# Side-chain substitutions in a nanobody against a Massilia monooxygenase

Target, antibiotic biosynthesis monooxygenase from Massilia: MARNTVRNPSDGVFRIDKFVVPAASLTAFVEQMRQIQAMFERLPGWRQKHLLTQYAGTGEFNVVTMVEWKTAAAMAVAQEIVQQQFTQEGIAPAQVLERLGVRSDRGFYIAA

Starting nanobody (each chain is numbered sequentially): EVQLVESGGGLVQPGGSLRLSCAASGRTGIPFFAAWYRQAPGKGRELVAGIFENGFTLYADSVKGRFTISRDNAKNTLYLQMNSLRPEDTAVYYCAAFYPDPEVDIETDSGAKKYWGQGTLVTVSS

In silico complex, binder last:
Amino acid sequence: MARNTVRNPSDGVFRIDKFVVPAASLTAFVEQMRQIQAMFERLPGWRQKHLLTQYAGTGEFNVVTMVEWKTAAAMAVAQEIVQQQFTQEGIAPAQVLERLGVRSDRGFYIAA
Amino acid sequence: EVQLVESGGGLVQPGGSLRLSCAASGRTGIPFFAAWYRQAPGKGRELVAGIFENGFTLYADSVKGRFTISRDNAKNTLYLQMNSLRPEDTAVYYCAAFYPDPEVDIETDSGAKKYWGQGTLVTVSS
């Protein structure tokens, strides 16, 4: 029973977003992702973060973001804070992705 | 199950002060994040101030320097001290608490149980 004896509820969780970003939108999109990750830097509970662009290979995703959170609760609160900031600024993230032509794949992961 | 009850709202003159309280009941333990939100007529709900389990606080730009969030862990009570109140602070103020969810299903993006109070009205008017 691995869940009873192996997984600690405080073990880190990972949010990984993968994107297909048109060349014309790439600079603007990366800057937007950098700003979102900068918001996380002030919050408790993140452990590491990465904003990556594809330099080689045949994979379809040319931008990947990753943030490791200490707990799922820390991740949920960070998402709430970012959402509230976008709402106050009048930014609709889904509309921005559509306007830039960006397709996204959001996933949540734990260590194997 | 956690219940949150706000109190301390009312009518106050511009420049005045008011202290909101939010008593938590039902379960023990400190929430990971507790916060005050507000909703003015015709507007969306906005985060006003929050406090994390470790004591870190954050504030909306519109209230920095005027509002102070604090928590009394022994009484399971969250406070918002509001000073130098302005008419634009008029809103229904809501208390919220986020607890770790021990049965978290990470596949559904749910990381915490969220609880909300029913709200307390603050009116800032001459």
């Amino acid at each position: 029973m691995a869940r009873n004896t192996v997984r600690n509820p405080s073990d880190g969780v990972f949010r990984i977003d993968k994107f297909v970003v048109p060349a014309a939108s790439l600079t603007a999109f990366v800057e937007q992702m950098r700003q979102i990750q900068a918001m996380f830097e002030r919050l408790p509970g993140w452990r590491q973060k990465h904003l990556l662009t594809q330099y080689a290979g045949t994979g379809e995703f040319n931008v990947v973001t990753m943030v490791e959170w200490k707990t799922a609760a820390a991740m949920a609160v960070a998402q709430e804070i970012v959402q509230q900031q976008f709402t106050q600024e009048g930014i609709a993230p889904a509309q921005v992705l559509e306007r830039l032509g960006v397709r996204s794949d959001r996933g949540f992961y734990i260590a194997a | 199950e956690v219940q949150l009850v706000e109190s301390g709202g009312g009518l106050v003159q511009p420049g005045g002060s008011l202290r909101l309280s939010c008593a938590a009941s039902g379960r023990t333990g400190i929430p990971f994040f507790a916060a005050w939100y507000r909703q003015a007529p015709g507007k969306g709900r906005e985060l006003v101030a929050g406090i994390f389990e470790n004591g870190f606080t954050l504030y909306a730009d519109s209230v920095k320097g005027r509002f102070t969030i604090s928590r009394d862990n022994a009484k399971n009570t969250l406070y918002l001290q509001m000073n130098s109140l302005r008419p634009e602070d008029t809103a229904v103020y809501y208390c919220a608490a986020f607890y770790p969810d021990p049965e978290v299903d990470i596949e559904t993006d749910s990381g915490a149980k969220k609880y909300w109070g029913q709200g307390t009205l603050v009116t800032v008017s001459s």

All structures and binding effects described here were computed by a structure prediction model, not measured in the laboratory.

## Leu58Tyr

Leu58Tyr, in CDR2, was predicted to make the nanobody a tighter binder than the starting design. The leucine had only grazed target Leu43 and Ile81, whereas the tyrosine packed against Ile81. Its larger ring probably covered this hydrophobic helix residue better, although binder Tyr37 lost its contact with target Gln84. The mutant became the reference, the best design so far and the basis for the next substitution.

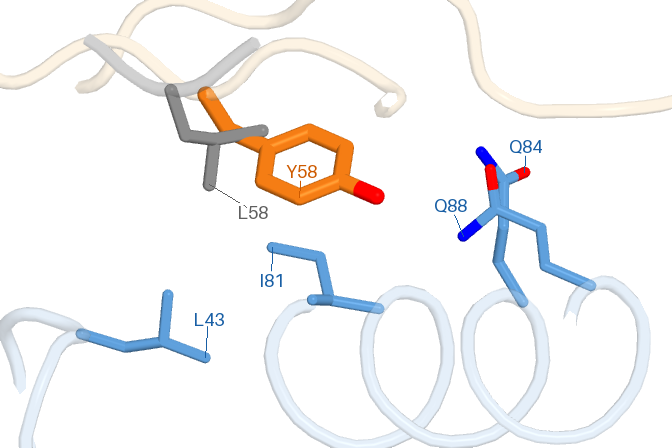
Leu58Tyr beside target Leu43, Ile81, Gln84 and Gln88, with the old side chain gray, the new one orange and target residues blue. The close-ups each come from a single predicted structure, whose polar contacts are dashed; some don't hold up in repeat predictions, and the text doesn't count them.

## Asp101Ser

According to the model, Asp101Ser probably left recognition of the target intact. Neither aspartate nor serine made a steady target contact from this CDR3 position, so the negative charge appeared to contribute little. The reference kept Asp101.

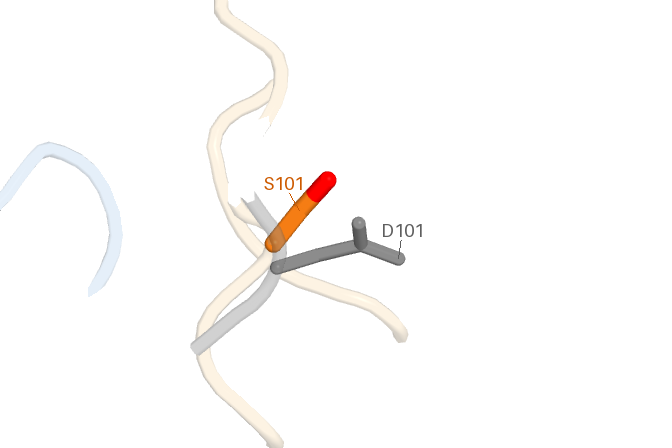
Asp101Ser, with no target residue near enough to be drawn.

## Tyr58Arg

The affinity of the Tyr58Arg mutant was estimated to be far lower than that of the reference. Tyrosine had rested against target Ile81, but with arginine the nanobody could not be placed reliably on the target. A flexible, charged side chain was presumably a poor substitute for a ring beside isoleucine. Tyr58 stayed.

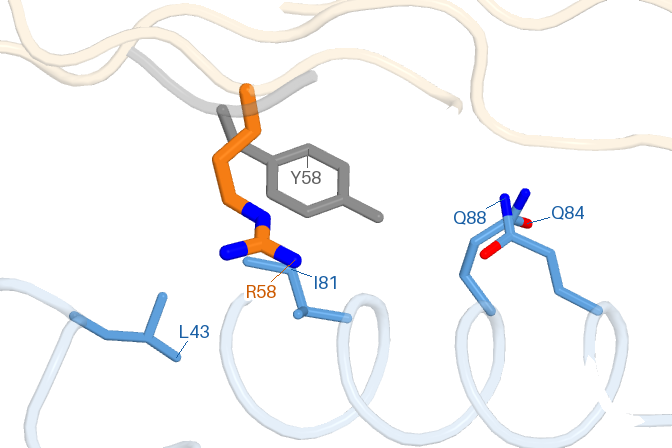
Tyr58Arg with target Leu43, Ile81, Gln84 and Gln88.

## Glu107Gln

The modeled complex suggested that Glu107Gln, in CDR3, did not change binding. The substitution removed a charge while preserving size, and neither residue engaged the target consistently, so there was apparently little to lose or gain. It was not carried forward.

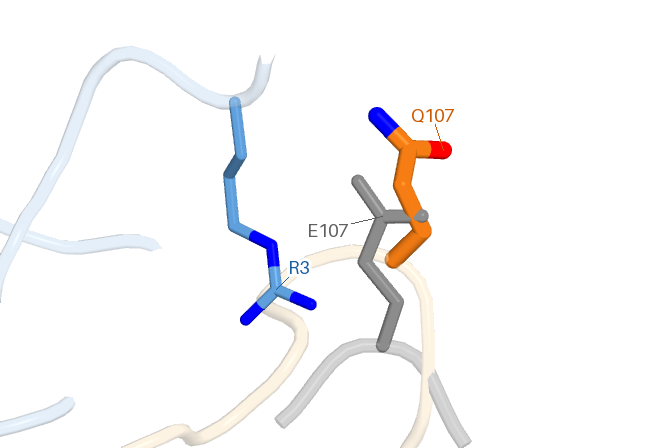
Glu107Gln near target Arg3.

## Phe52Leu

With Phe52Leu, the nanobody was predicted to bind far more loosely. This CDR2 phenylalanine had lain against target Pro44 and Val77, bridging a loop and a helix, and the mutant yielded no dependable binding arrangement. Leucine is also hydrophobic, which suggested that the site needed the breadth or flat face of a ring. Phe52 was retained.

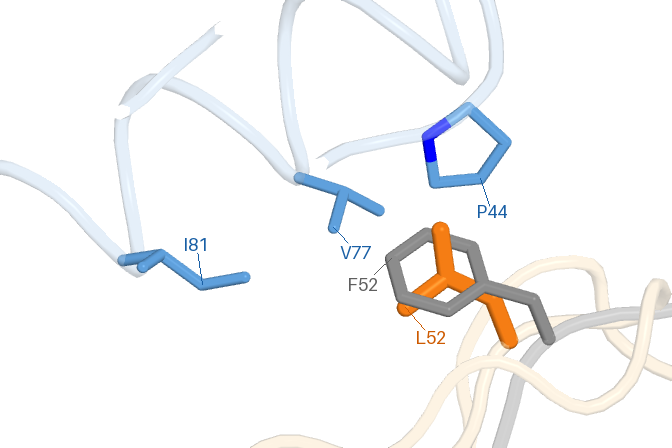
Phe52Leu with target Pro44, Val77 and Ile81.

## Phe56Met

Predicted affinity after Phe56Met stood above that of the reference. The CDR2 phenylalanine had covered target loop residues Arg42, Leu43 and Pro44, and methionine kept contact with Leu43 and Pro44. Elsewhere, binder Asp61 gained a hydrogen bond to target Gln88, while binder Gly111 lost its backbone hydrogen bond with target Ala73. A slimmer, more flexible side chain may have let the nanobody settle differently. The mutant became the reference.

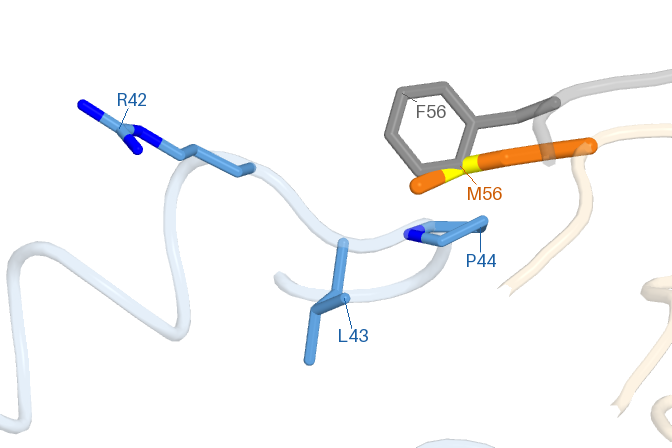
Phe56Met beside target Arg42, Leu43 and Pro44.

## Phe32Ile

Phe32Ile, in CDR1, made the modeled nanobody neither a tighter nor a looser binder. Isoleucine preserved contact with target Ala73 and Val77 but not Ala74. Binder Phe33 and Tyr58 gained packing against target Ile81 and Gln85, respectively, while binder Asp61 lost its hold on target Gln88. These changes may have offset one another, and the reference kept Phe32.

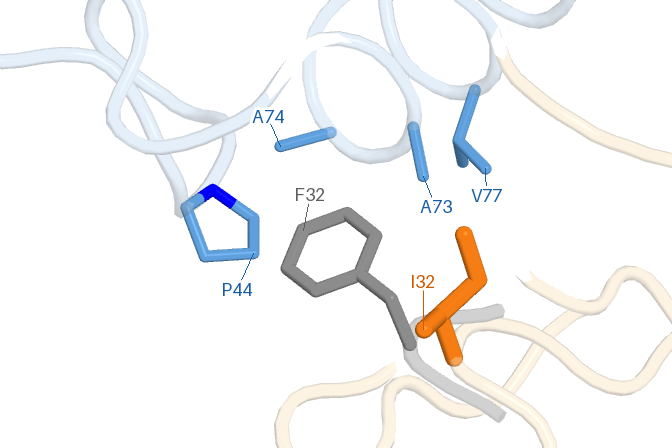
Phe32Ile with target Pro44, Ala73, Ala74 and Val77.

## Phe33Trp

In the model, Phe33Trp probably preserved recognition of the target. The larger CDR1 ring reached target Ile81 as well as Val77, and binder Tyr37 and Phe52 gained packing. However, binder Leu47 and Phe98 no longer packed against target Gln84 and Glu80, and the salt bridge from binder Asp109 to target Arg106 disappeared. Extra bulk seemed merely to redistribute contacts, and Phe33 stayed.

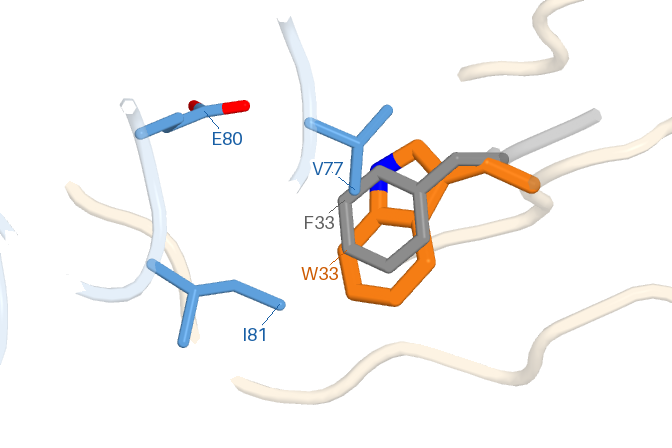
Phe33Trp beside target Val77, Glu80 and Ile81.

## Asp109Glu

The estimated affinity of the Asp109Glu mutant was close to that of the reference. This CDR3 aspartate had paired with target Arg106 and packed against target Phe108, whereas the longer glutamate only brushed Phe108. That the salt bridge could go without evident cost implied that it was worth little overall, as is common for ion pairs that compete with water. The substitution was not kept.

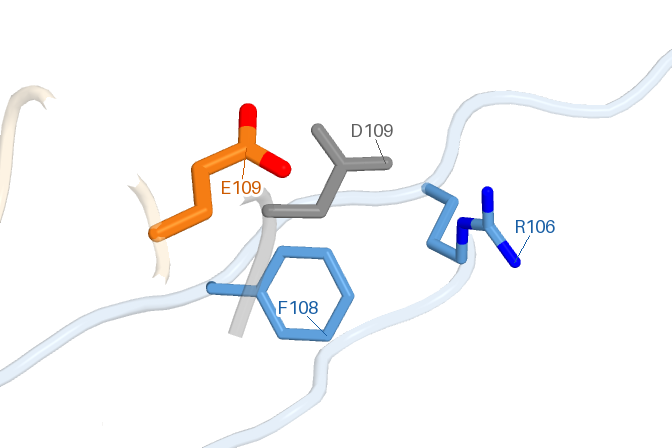
Asp109Glu with target Arg106 and Phe108.

## Phe52Tyr

Modeling indicated that Phe52Tyr left binding essentially unchanged. Both rings sat against target Pro44, Val77 and Ile81, and the added hydroxyl brought no evident benefit. Together with the leucine mutant, this supported a need for an aromatic ring on that hydrophobic patch. The reference retained phenylalanine.

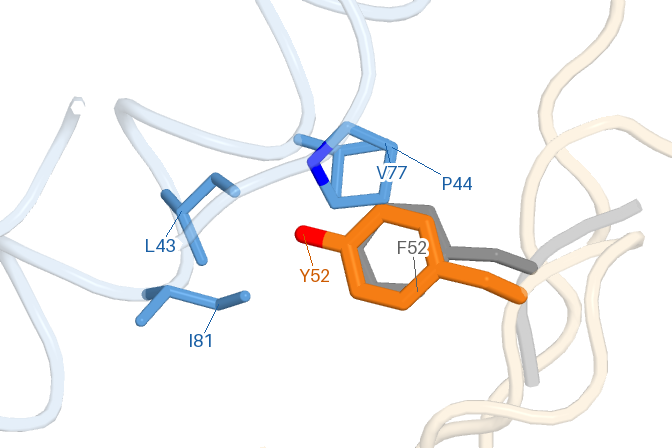
Phe52Tyr with target Leu43, Pro44, Val77 and Ile81.

## Asp109Gly

With Asp109Gly, the nanobody was expected to bind the target more tightly. Glycine gave up the salt bridge to target Arg106 and made only glancing contact with target Ala72, Met75 and Phe108. The gains lay elsewhere: the backbones of binder Asp101 and Pro102 formed hydrogen bonds with target Asn8, and binder Phe33 reached target Ile81, although binder Asp61 lost its bond to target Gln88.

Glycine allows backbone conformations that are unfavorable for both aspartate and glutamate, and may have freed CDR3 to lie along the target's N-terminal segment. This mutant became the reference.

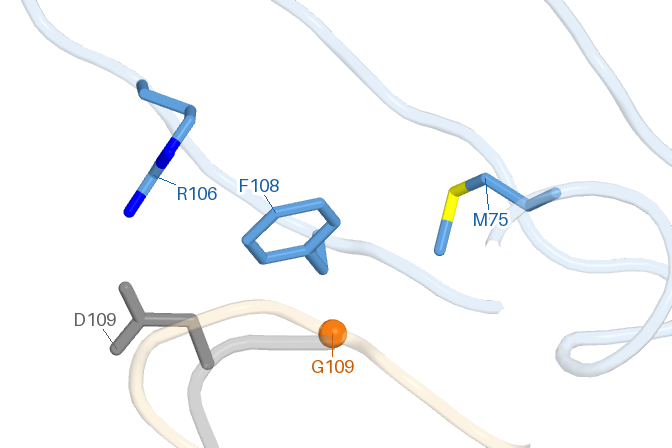
Asp109Gly near target Met75, Arg106 and Phe108.

## Met56Gln

Computed affinity after Met56Gln stood level with that of the reference. Glutamine maintained the contact with target Pro44 and added a hydrogen bond to the backbone of target Arg42. The new bond may only have repaid the cost of stripping water from the amide. Met56 remained.

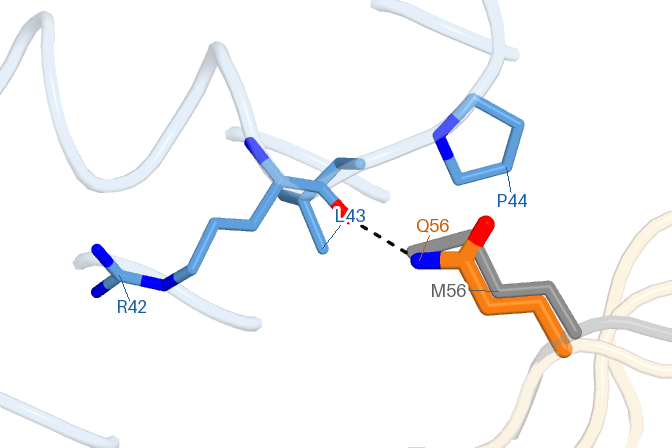
Met56Gln beside target Arg42, Leu43 and Pro44.

## Met56Leu

Met56Leu was predicted to give neither a tighter nor a looser binder. The branched leucine only skimmed target Arg42 and Pro44, while binder Asp61 regained its hydrogen bond to target Gln88. Close packing at position 56 thus seemed dispensable, with methionine, glutamine and leucine serving about equally. The reference was unchanged.

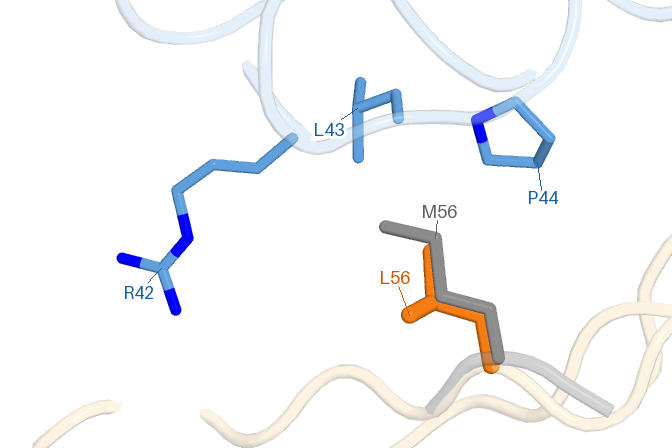
Met56Leu with target Arg42, Leu43 and Pro44.

## Ile106Arg

By the model's account, Ile106Arg probably left recognition intact. In the reference, this CDR3 isoleucine lay along target Asn4, Thr5 and Val6 and shared a backbone hydrogen bond with Asn4. Arginine lost that bond and the Val6 contact but still packed against Asn4 and Thr5, perhaps through its aliphatic stem. The contacts did not explain why the losses cost so little. Ile106 was retained.

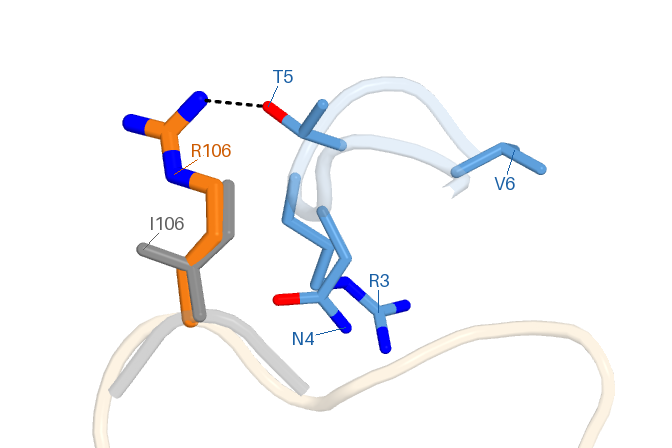
Ile106Arg alongside target Arg3, Asn4, Thr5 and Val6.

## Phe32Ile in the Gly109 background

On the reference that now carried Gly109, Phe32Ile gave a higher estimated affinity. As before, isoleucine touched target Ala73 and Val77 and gave up Ala74, but this time no contacts changed elsewhere. The local packing therefore did not account for the gain. Because the two backgrounds differed only at binder position 109, the benefit appeared to depend on the glycine. The mutant became the reference.

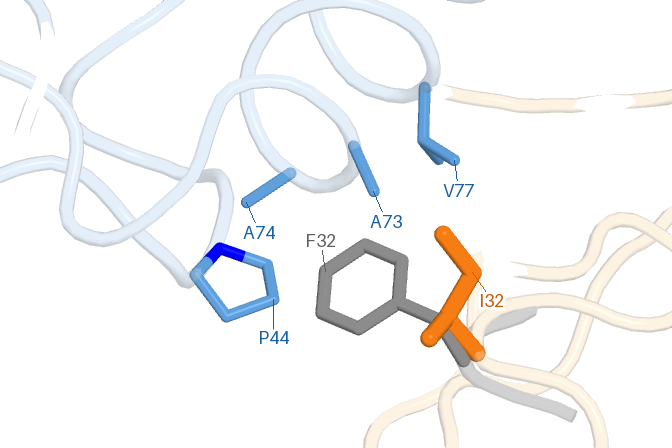
Phe32Ile beside target Pro44, Ala73, Ala74 and Val77.

## Pro102Asp

The modeled complex suggested that Pro102Asp, in CDR3, did not alter binding. Aspartate preserved the backbone hydrogen bond with target Asn8, and binder Phe52 picked up a contact with target Leu43. An interaction between main chains plausibly depended little on which side chain was attached. The reference kept Pro102.

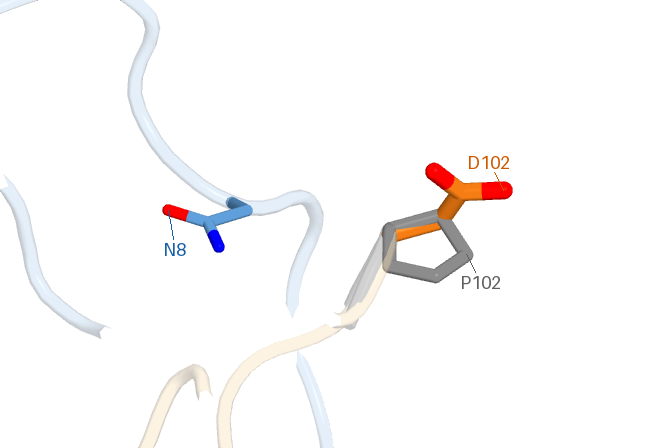
Pro102Asp next to target Asn8.

## Thr108Ile

With Thr108Ile, the nanobody was predicted to bind more loosely. Either residue at this CDR3 position made only marginal contact with target Gln79, Arg106 and Phe108, but the mutant lost the hydrogen bond from the backbone of binder Gly111 to target Asn8. Exchanging a hydroxyl for hydrophobic bulk may have disturbed the loop without adding useful packing. The substitution was not carried forward.

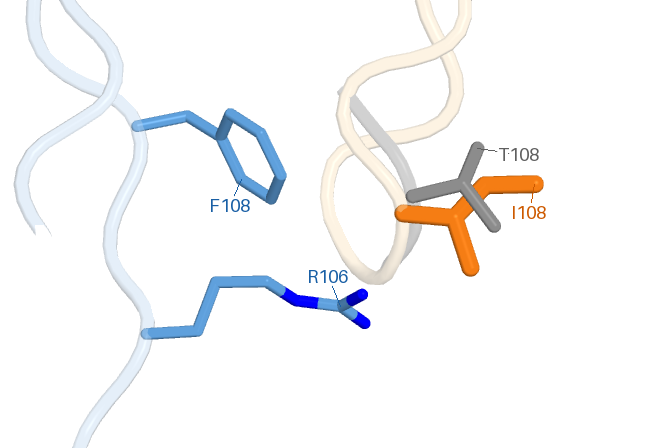
Binder Thr108Ile near target Arg106 and Phe108.

## Phe32Ile/Phe56Met/Leu58Tyr/Asp109Gly

The best design of the series combined these four substitutions. It ranked far above the starting nanobody in predicted binding, and its interface was modeled with confidence.

Final sequence: EVQLVESGGGLVQPGGSLRLSCAASGRTGIPIFAAWYRQAPGKGRELVAGIFENGMTYYADSVKGRFTISRDNAKNTLYLQMNSLRPEDTAVYYCAAFYPDPEVDIETGSGAKKYWGQGTLVTVSS

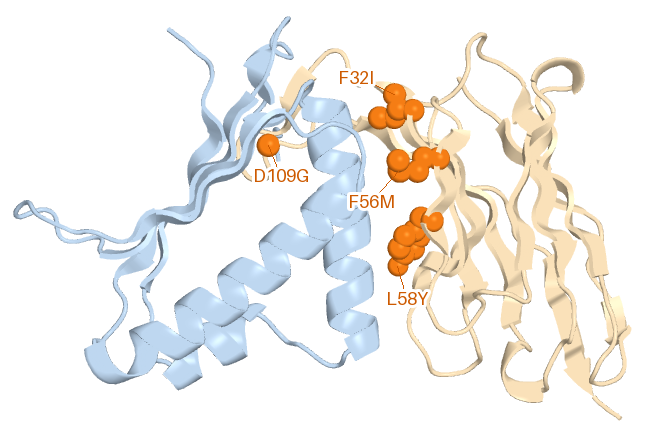
The whole final complex, with the target pale blue, the binder pale orange and the side chains that differ from the start as orange spheres.

## What the target asked of a binder

The predictions favored hydrophobic cover for target Pro44, Ala73, Val77 and Ile81, supplied largely by binder Ile32, Phe33, Phe52, Tyr58 and Phe98. The clearest preferences were for rings: phenylalanine or tyrosine at binder position 52 and tyrosine at 58. Larger was not always better, since position 56 favored methionine over phenylalanine and accepted glutamine or leucine, position 32 favored isoleucine once Gly109 was present, and tryptophan added nothing at 33. Binder Tyr37 and Lys114 gave target Glu80 polar partners, and binder Leu47 met target Ile81 and Gln84, though these positions were never varied.

The models also favored a CDR3 whose backbone could hydrogen-bond to target Asn4, Val6 and Asn8. Glycine at binder position 109 served better than either acidic residue, even at the price of a salt bridge, while the substitutions tried at 101, 102, 106 and 107 made little difference. The changes to avoid, as predicted, were isoleucine at binder position 108 and, above all, replacing the rings with leucine at 52 or arginine at 58.